The target is phenolic acid decarboxylase from Basidiomycota.

Target sequence: MSSTTTAQESRSAPAHFEEMLDHHFEYTYDNGWRYEFWVPNHERIIYAIHGGPMAGRLNYQTAYYQRIRKDMWQVSWVEETGTTVTICLDLPEKRITTFMAFSKGHWDYPEKAHGYKREKLDQWRELSKIGNQTTDRHILPEQATINKIYKGKGSLQEIEMEWPTL

Starting binder sequence: LRESLERIERGLEQTLDNLREISRALERAYEEAGGDYEARREIKAAKDAVIMMRFSAGHYLVQTRALLAQ

Structure prediction before any mutation:
Amino acid sequence: MSSTTTAQESRSAPAHFEEMLDHHFEYTYDNGWRYEFWVPNHERIIYAIHGGPMAGRLNYQTAYYQRIRKDMWQVSWVEETGTTVTICLDLPEKRITTFMAFSKGHWDYPEKAHGYKREKLDQWRELSKIGNQTTDRHILPEQATINKIYKGKGSLQEIEMEWPTL
Amino acid sequence: LRESLERIERGLEQTLDNLREISRALERAYEEAGGDYEARREIKAAKDAVIMMRFSAGHYLVQTRALLAQ
């Protein structure tokens, strides 16, 4: 009998993931940028931008959820543009702390990083090829206040797990 | 209305190109400042501000194009 690599194939949800599962967050950065995201499962994030220079952007990514302590989570992902994002959600304090490392393509051609990923996937991936992905980064550390927390997808659209994504 | 939106679109495209040129000049100035910390700090602030200007202009360009597509 062949052995099974169960740990790699299971990809189990982190312990206590019910603290995040199916939660929907609306939040406003201190710079006025307005976002929302929804946690459909432990492998994805779905988000939309409503205020700020990227308003109108709709995205979904593979997301990595890590629990810091009860009701405090870190969520990280790499965007098709090559931009890397990590957010820390402090649910009791209703604060978000975000580290964004924009790829050169994203910050040089932000007008090409708009839209909905289903329609813009190839264009976003072309941005990831611009510049030196090791050293060409624009760093934006920001913090936000969570305005609303509820369960469910709200106005965001569900995705299929087989859709291409980083 | 369409003629005005097309003029706005062309203006925003040129603005984005100009801001990219300014960013390249700021990058060169940053390197040329060498060990002058005060100059580097001020040039870095300008670089960051110009990046935010590109984000804003890009946003309005996308909005203008959406209106033209109606």

Every structure and every effect on binding described here comes from a computer prediction, not from a measurement.

## Step 1: Phe55

In the starting design, our first incumbent, Phe55 on helix 2 nestles among the target's Pro53, Met54, Phe102, His106, Trp107 and Pro110. What does the mutation Phe55 to Ser do?

Result: It is expected to hurt binding, and the variant cannot be placed reliably on the target. A small, polar serine probably leaves this largely nonpolar pocket empty.

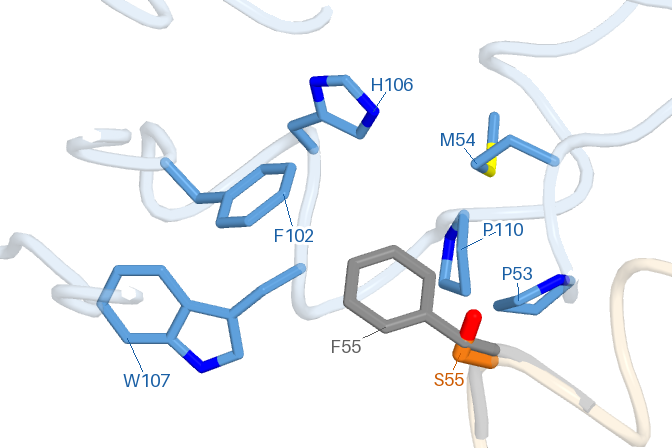
Phe55 to Ser, overlaid on the incumbent's pose, with the old side chain in gray, the new one in orange and target residues, including Phe102 and Trp107, in blue. Only one of the repeated predictions is pictured each time, with dashes for its possible hydrogen bonds; a bond that most other predictions lack is treated as absent in the text.

## Step 2: Asp48 and Ile51

On binder helix 2, Asp48 touches target His138, while Ile51 lies against both His138 and Trp107. How does the pair Asp48 to Pro and Ile51 to Trp fare?

Result: The predicted effect is negative, with no dependable picture of the complex. Proline may disrupt the helix and tryptophan may crowd its neighbors, but their effects cannot be separated.

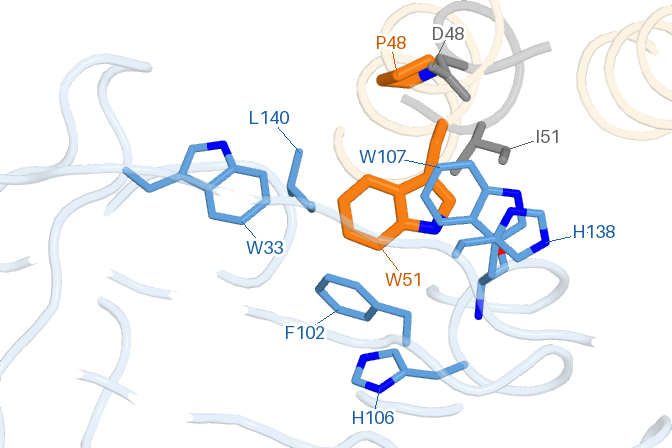
Asp48 to Pro and Ile51 to Trp, with target residues including Trp33, Trp107 and His138.

## Step 3: Arg20

Arg20 on binder helix 1 forms a salt bridge with target Glu111, hydrogen bonds to the backbone of Asp108 and rests on Tyr109. What follows from Arg20 to Glu?

Result: The mutation is predicted to diminish binding, and the binder's placement is uncertain. Glutamate cannot donate that hydrogen bond, and this acidic patch likely repels it.

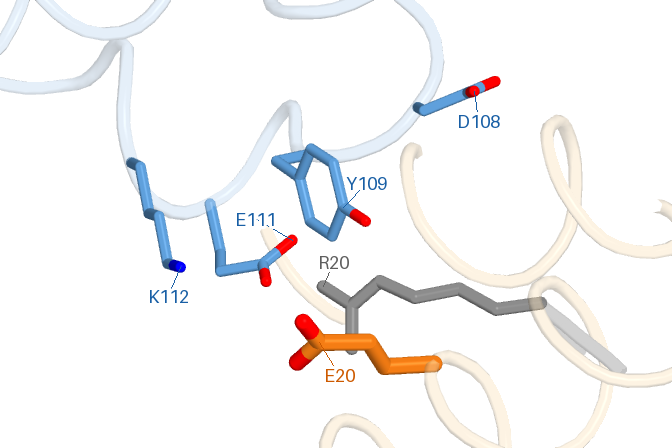
Arg20 to Glu beside target Asp108, Tyr109, Glu111 and Lys112.

## Step 4: Phe55

The binder's Phe55 still occupies the pocket around target Phe102 and Trp107. What happens with Phe55 to Met?

Result: Predicted binding is about the same, so the incumbent stays. Methionine is large and nonpolar enough that it may substitute for the ring, although no trustworthy pose confirms this.

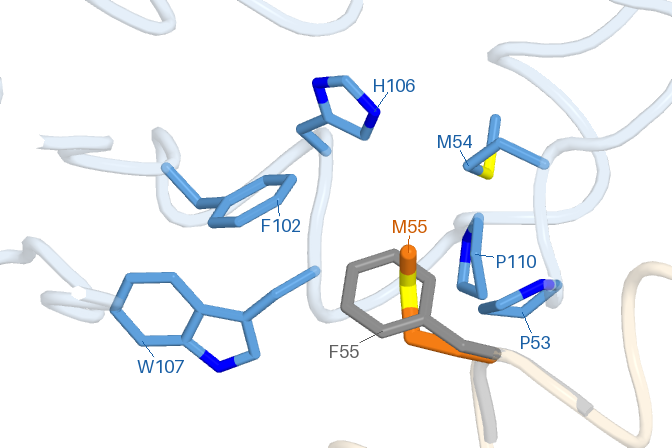
Phe55 to Met among target residues including Met54, Phe102 and Trp107.

## Step 5: Leu16 and Glu27

On binder helix 1, Leu16 leans on target Glu111, and Glu27 forms a salt bridge with target Lys104. What do Leu16 to Ala and Glu27 to Lys do together?

Result: They are expected to hurt binding, and the new contacts are unclear. Alanine may lose packing, and the new lysine may repel target Lys104. Either or both could be responsible.

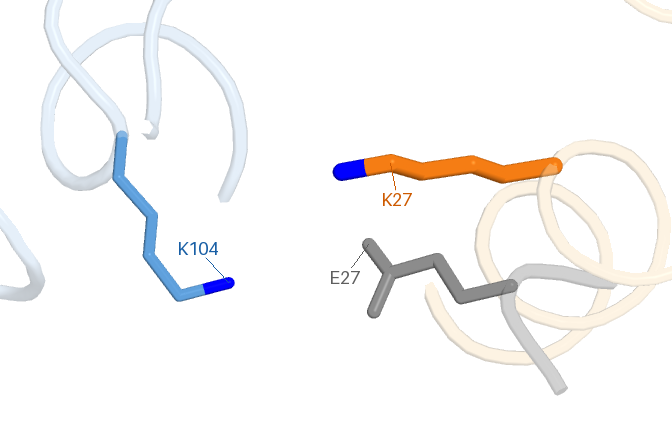
Glu27 to Lys beside target Lys104.

## Step 6: Leu16 and Phe55

Binder Leu16 contacts target Glu111, and binder Phe55 sits in the pocket lined by target Trp107. How do Leu16 to His and Phe55 to Tyr compare with the incumbent?

Result: The predicted effect is negative, and no reliable pose emerges. Both mutations add polar groups where nonpolar packing may be preferred, though this step cannot divide the blame.

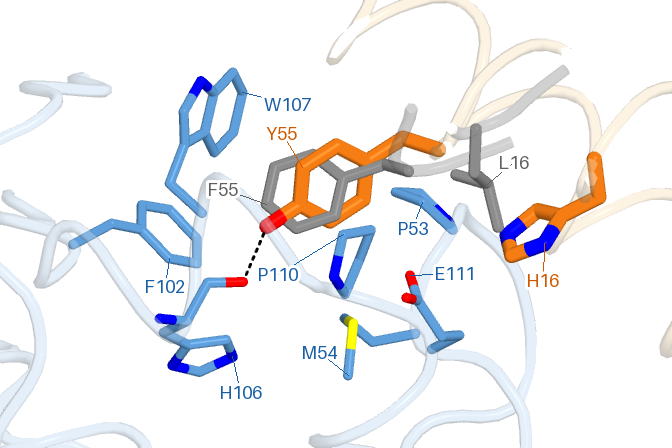
Leu16 to His and Phe55 to Tyr, with target residues including Phe102, Trp107 and Glu111.

## Step 7: Asp48 and Phe55

Binder Asp48 meets target His138, two helical turns from where Phe55 enters its pocket. What comes of combining Asp48 to His with Phe55 to Tyr?

Result: This pair is predicted to diminish binding and leaves the docking uncertain. The tyrosine shared with step 6 is a suspect, but the histidine could also contribute.

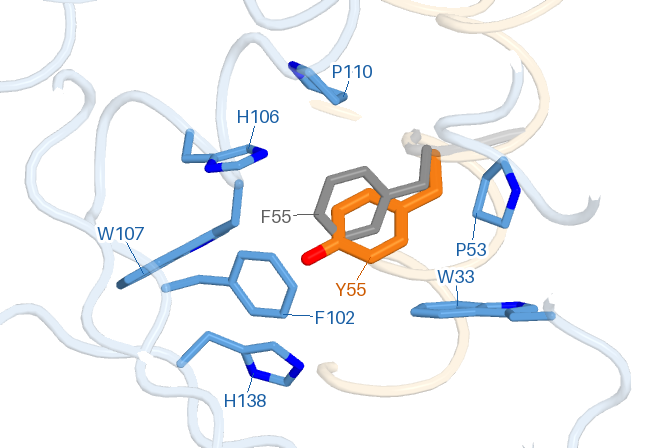
Phe55 to Tyr, overlaid on the incumbent's pose, with target residues including Phe102, Trp107 and His138.

## Step 8: Val62

Toward the end of binder helix 2, Val62 lies against target Glu111 and His114. What is the effect of Val62 to Lys?

Result: It is expected to hurt binding, with no convincing arrangement of the two proteins. A nearby glutamate does not guarantee a useful salt bridge, and compact valine may simply fit better than a long, charged chain.

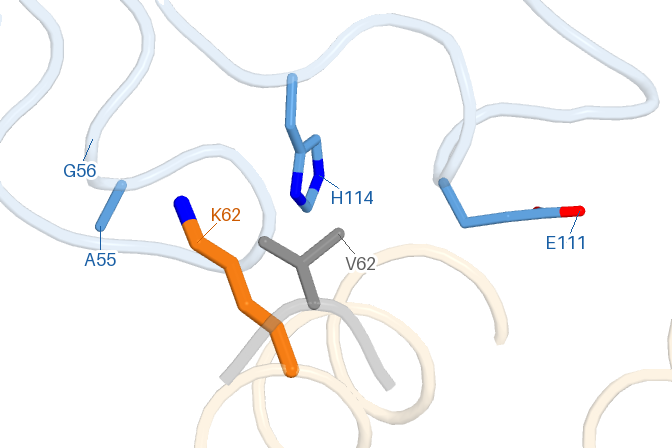
Val62 to Lys near target Ala55, Gly56, Glu111 and His114.

## Step 9: Phe55

The ring of binder Phe55 touches the target's Pro53, Phe102 and Trp107, among others. What does Phe55 to Tyr do alone?

Result: The predicted effect is negative, again without a dependable pose. The added hydroxyl may be hard to accommodate or costly to bury. Together, serine, methionine and tyrosine suggest that this pocket prefers bulk without a polar group.

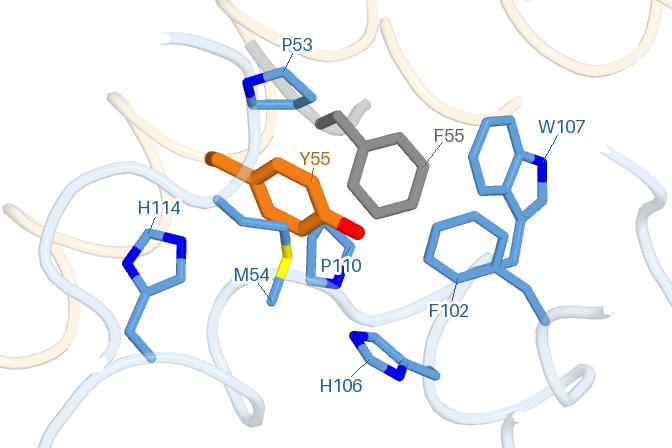
Phe55 to Tyr among target residues including Pro53, Phe102, His106 and Trp107.

## Step 10: Arg54

Arg54 on binder helix 2 rests against target Trp107 and Pro110, hydrogen bonds to the Trp107 backbone and forms a salt bridge with Asp108. How does Arg54 to Lys fare?

Result: It is predicted to boost binding greatly, and the variant becomes the incumbent. Lys54 keeps the salt bridge and lies against Asp108 and Pro110, but no longer touches Trp107. These contacts do not readily explain so large a gain. Perhaps lysine supplies the charge with a smaller tip that fits the pocket's rim more easily.

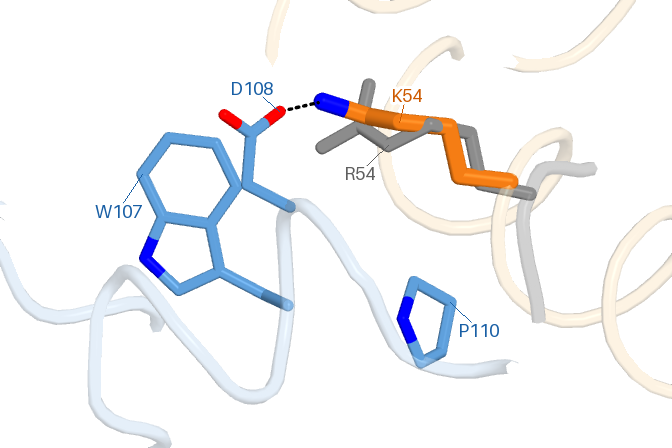
Arg54 to Lys beside target Trp107, Asp108 and Pro110.

## Step 11: Arg41 and His59

On binder helix 2, Arg41 has no lasting contact with the target, while His59 rests on target Pro53. What happens with Arg41 to Glu and His59 to Tyr?

Result: The pair is expected to help binding, and both mutations join Lys54 in the incumbent. Glu41 stays clear of the target, and Tyr59 keeps the Pro53 contact. Aromatic rings often stack well on proline, making tyrosine a plausible contributor, though an indirect effect of Glu41 remains possible.

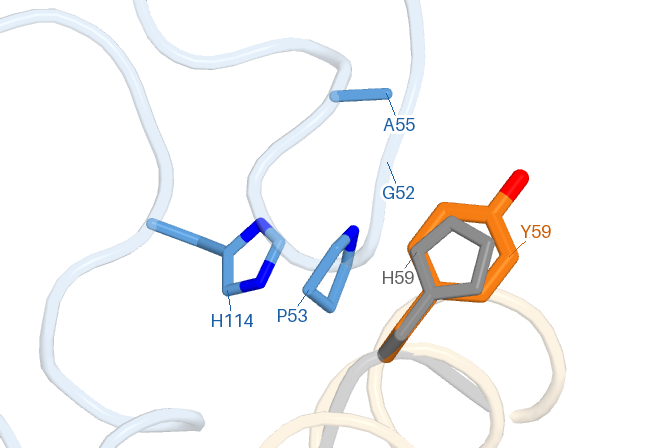
His59 to Tyr near target Gly52, Pro53, Ala55 and His114.

## Step 12: Tyr37, Lys47 and Ser56

Tyr37 and Lys47 on binder helix 2 make no consistent target contact, and Ser56 only grazes target Pro53. What do Tyr37 to Arg, Lys47 to Ser and Ser56 to Glu bring?

Result: The predicted effect is positive, and all three are carried forward. Arg37 and Ser47 remain off the interface, and Glu56 still just brushes Pro53, so the contacts offer no explanation. A change in the binder's own stability or charge distribution may be involved.

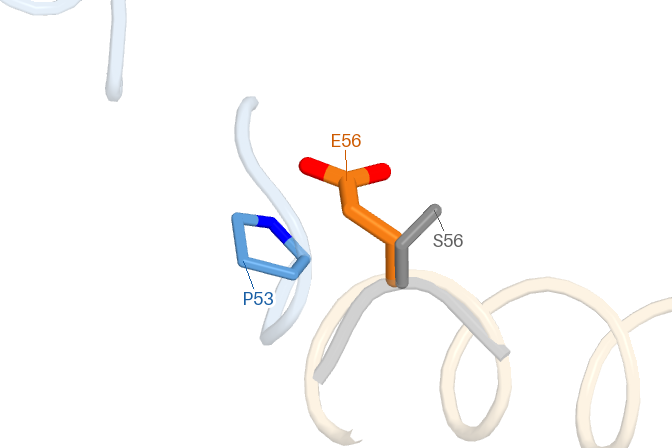
Ser56 to Glu beside target Pro53.

## Step 13: Gly11

Gly11 lies in binder helix 1, away from the target. Does Gly11 to Ala change anything?

Result: Predicted binding is essentially unchanged, and the incumbent keeps glycine. Ala11 does not engage the target either. Alanine generally suits a helix better, but no such benefit shows here.

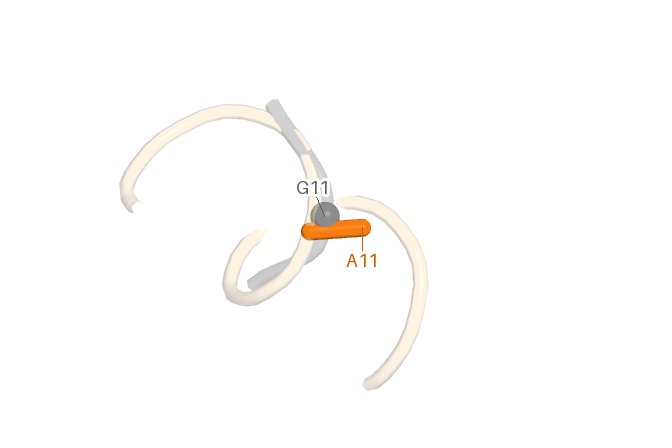
Gly11 to Ala, with no target residue close enough to draw.

## Step 14: Leu16 and Val62

Binder Leu16 and Val62 meet target Glu111 from different helices, and Val62 also touches target His114. What follows from Leu16 to Lys with Val62 to Ser?

Result: The pair is predicted to diminish binding sharply, and the binder no longer has a reliable placement. Two nonpolar side chains become polar at once, which probably undermines the packing around Glu111, though neither is tested alone.

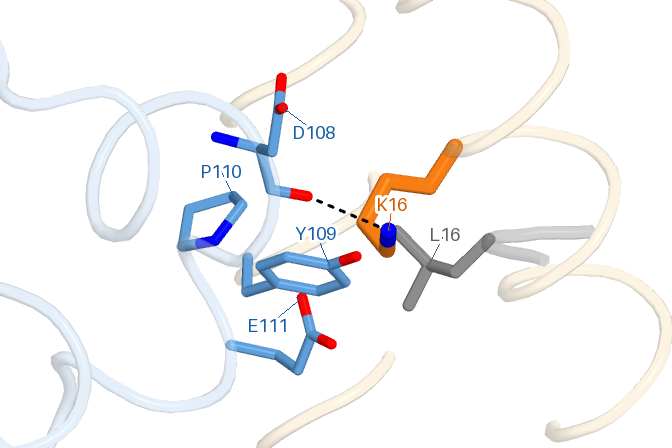
Leu16 to Lys near target Asp108, Tyr109, Pro110 and Glu111.

## Step 15: Arg24, Val62 and Arg65

Arg24 on binder helix 1 forms a salt bridge with target Asp108 while sitting near the like-charged Lys104. On helix 2, Val62 contacts target Glu111 and His114, and binder Arg65 skims Glu111. How do Arg24 to Asn, Val62 to Tyr and Arg65 to Lys fare?

Result: Together they are expected to hurt binding and are not kept. Asn24 loses the salt bridge and only grazes Lys104, Tyr62 retains His114 but loses Glu111, and Lys65 makes no lasting contact. A looser hold on the two acidic residues is a likely cause.

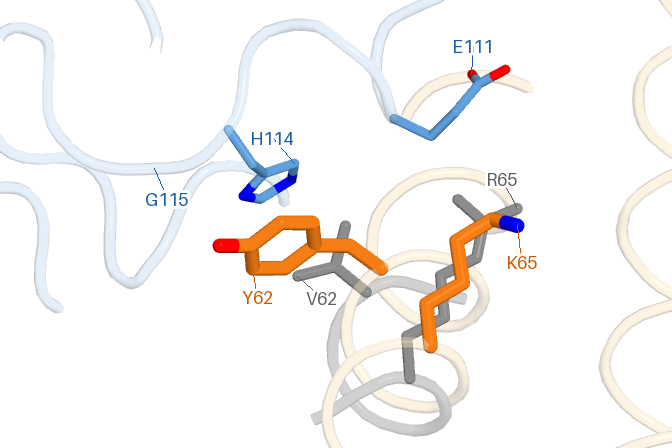
Val62 to Tyr and Arg65 to Lys near target Glu111, His114 and Gly115.

## Step 16: Ile51

The binder's Ile51 lies against target Trp107 and His138. What does Ile51 to Val do?

Result: The predicted effect is neutral, so the incumbent stands. Val51 touches the same residues, suggesting that a slightly smaller branched side chain is enough.

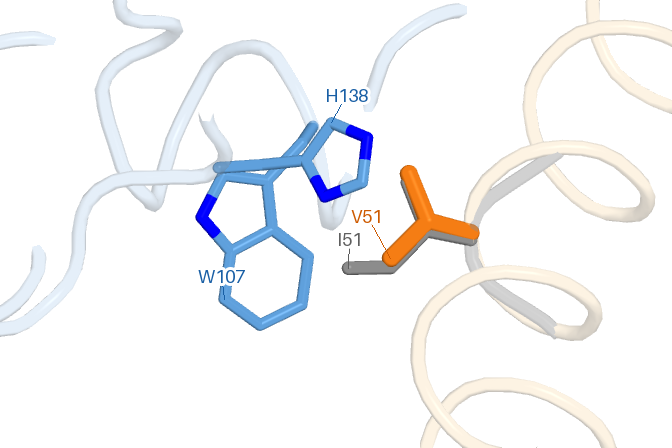
Ile51 to Val beside target Trp107 and His138.

## Step 17: Leu16

Binder Leu16 still leans on target Glu111. What happens with Leu16 to His by itself?

Result: It is expected to hurt binding severely, and the pose becomes uncertain. This isolates position 16 as sensitive despite its modest contact. Leucine may provide nonpolar bulk that histidine cannot, a reading that also fits the combinations containing alanine or lysine there.

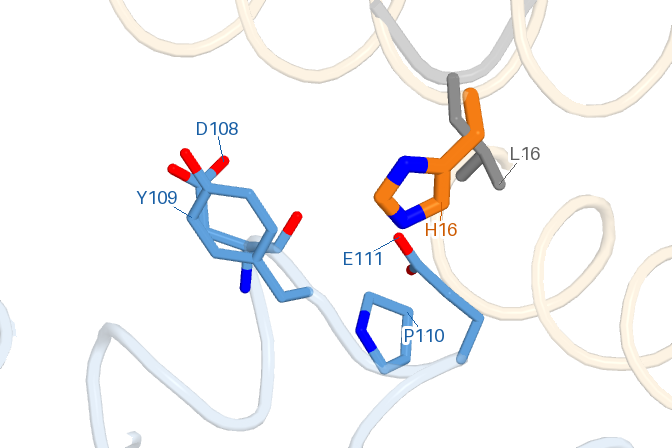
Leu16 to His, overlaid on the incumbent's pose, near target Asp108, Tyr109, Pro110 and Glu111.

## Step 18: Lys54 and Tyr59

Binder Lys54 pairs with target Asp108 and touches Pro110, while binder Tyr59 rests on target Pro53. What comes of Lys54 to Leu and Tyr59 to His?

Result: The predicted effect is strongly negative, and the incumbent stays. Leu54 contacts target Trp107 and Pro110 but cannot form the salt bridge. His59 still touches Pro53 and adds a hydrogen bond to its backbone. That bond seems not to offset losing the charge pair and the larger ring, although their separate costs are unknown.

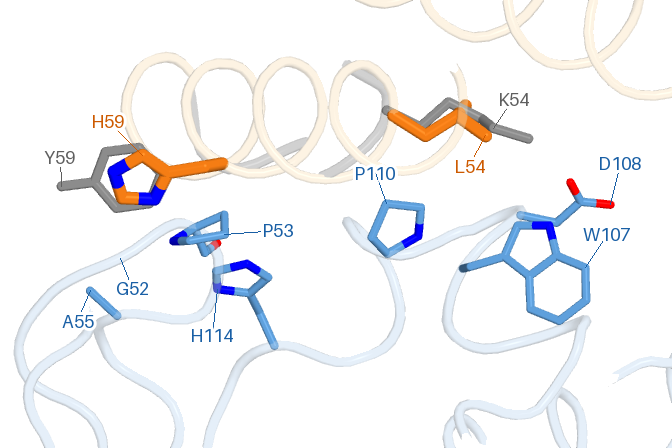
Lys54 to Leu and Tyr59 to His, with target residues including Pro53, Trp107, Asp108 and Pro110.

## The final design and its lessons

The best design is the incumbent from step 12, which is predicted to bind far better than the start. It carries Tyr37 to Arg, Arg41 to Glu, Lys47 to Ser, Arg54 to Lys, Ser56 to Glu and His59 to Tyr.

Final binder sequence: LRESLERIERGLEQTLDNLREISRALERAYEEAGGDREAREEIKAASDAVIMMKFEAGYYLVQTRALLAQ

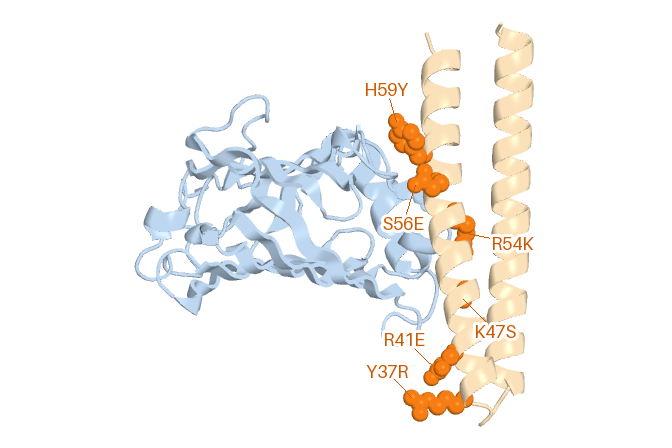
The final complex, with the target in pale blue, the binder in pale orange and side chains that differ from the start as orange spheres.

The predictions favor a large nonpolar side chain, Phe or possibly Met, at binder position 55, in the pocket around target Phe102 and Trp107. Around it they favor Ile or Val at 51 against target Trp107 and His138, and binder Leu16 and Val62 against target Glu111. Tyr at 59 appears to suit target Pro53, though it is never tested alone.

Among the charged contacts, the clearest predicted preference is Lys over Arg at binder position 54, facing target Asp108. The favored design also retains Arg20 and Arg24 opposite the target's Glu111 and Asp108, and Glu27 opposite target Lys104.

The predictions argue against Ser or Tyr at binder position 55, His at 16, Glu at 20 and Lys at 62. Pro at 48, Trp at 51, Lys at 27 and Leu at 54 also look risky, as do the other replacements tried at 16 and 62, although that evidence comes only from combined mutations.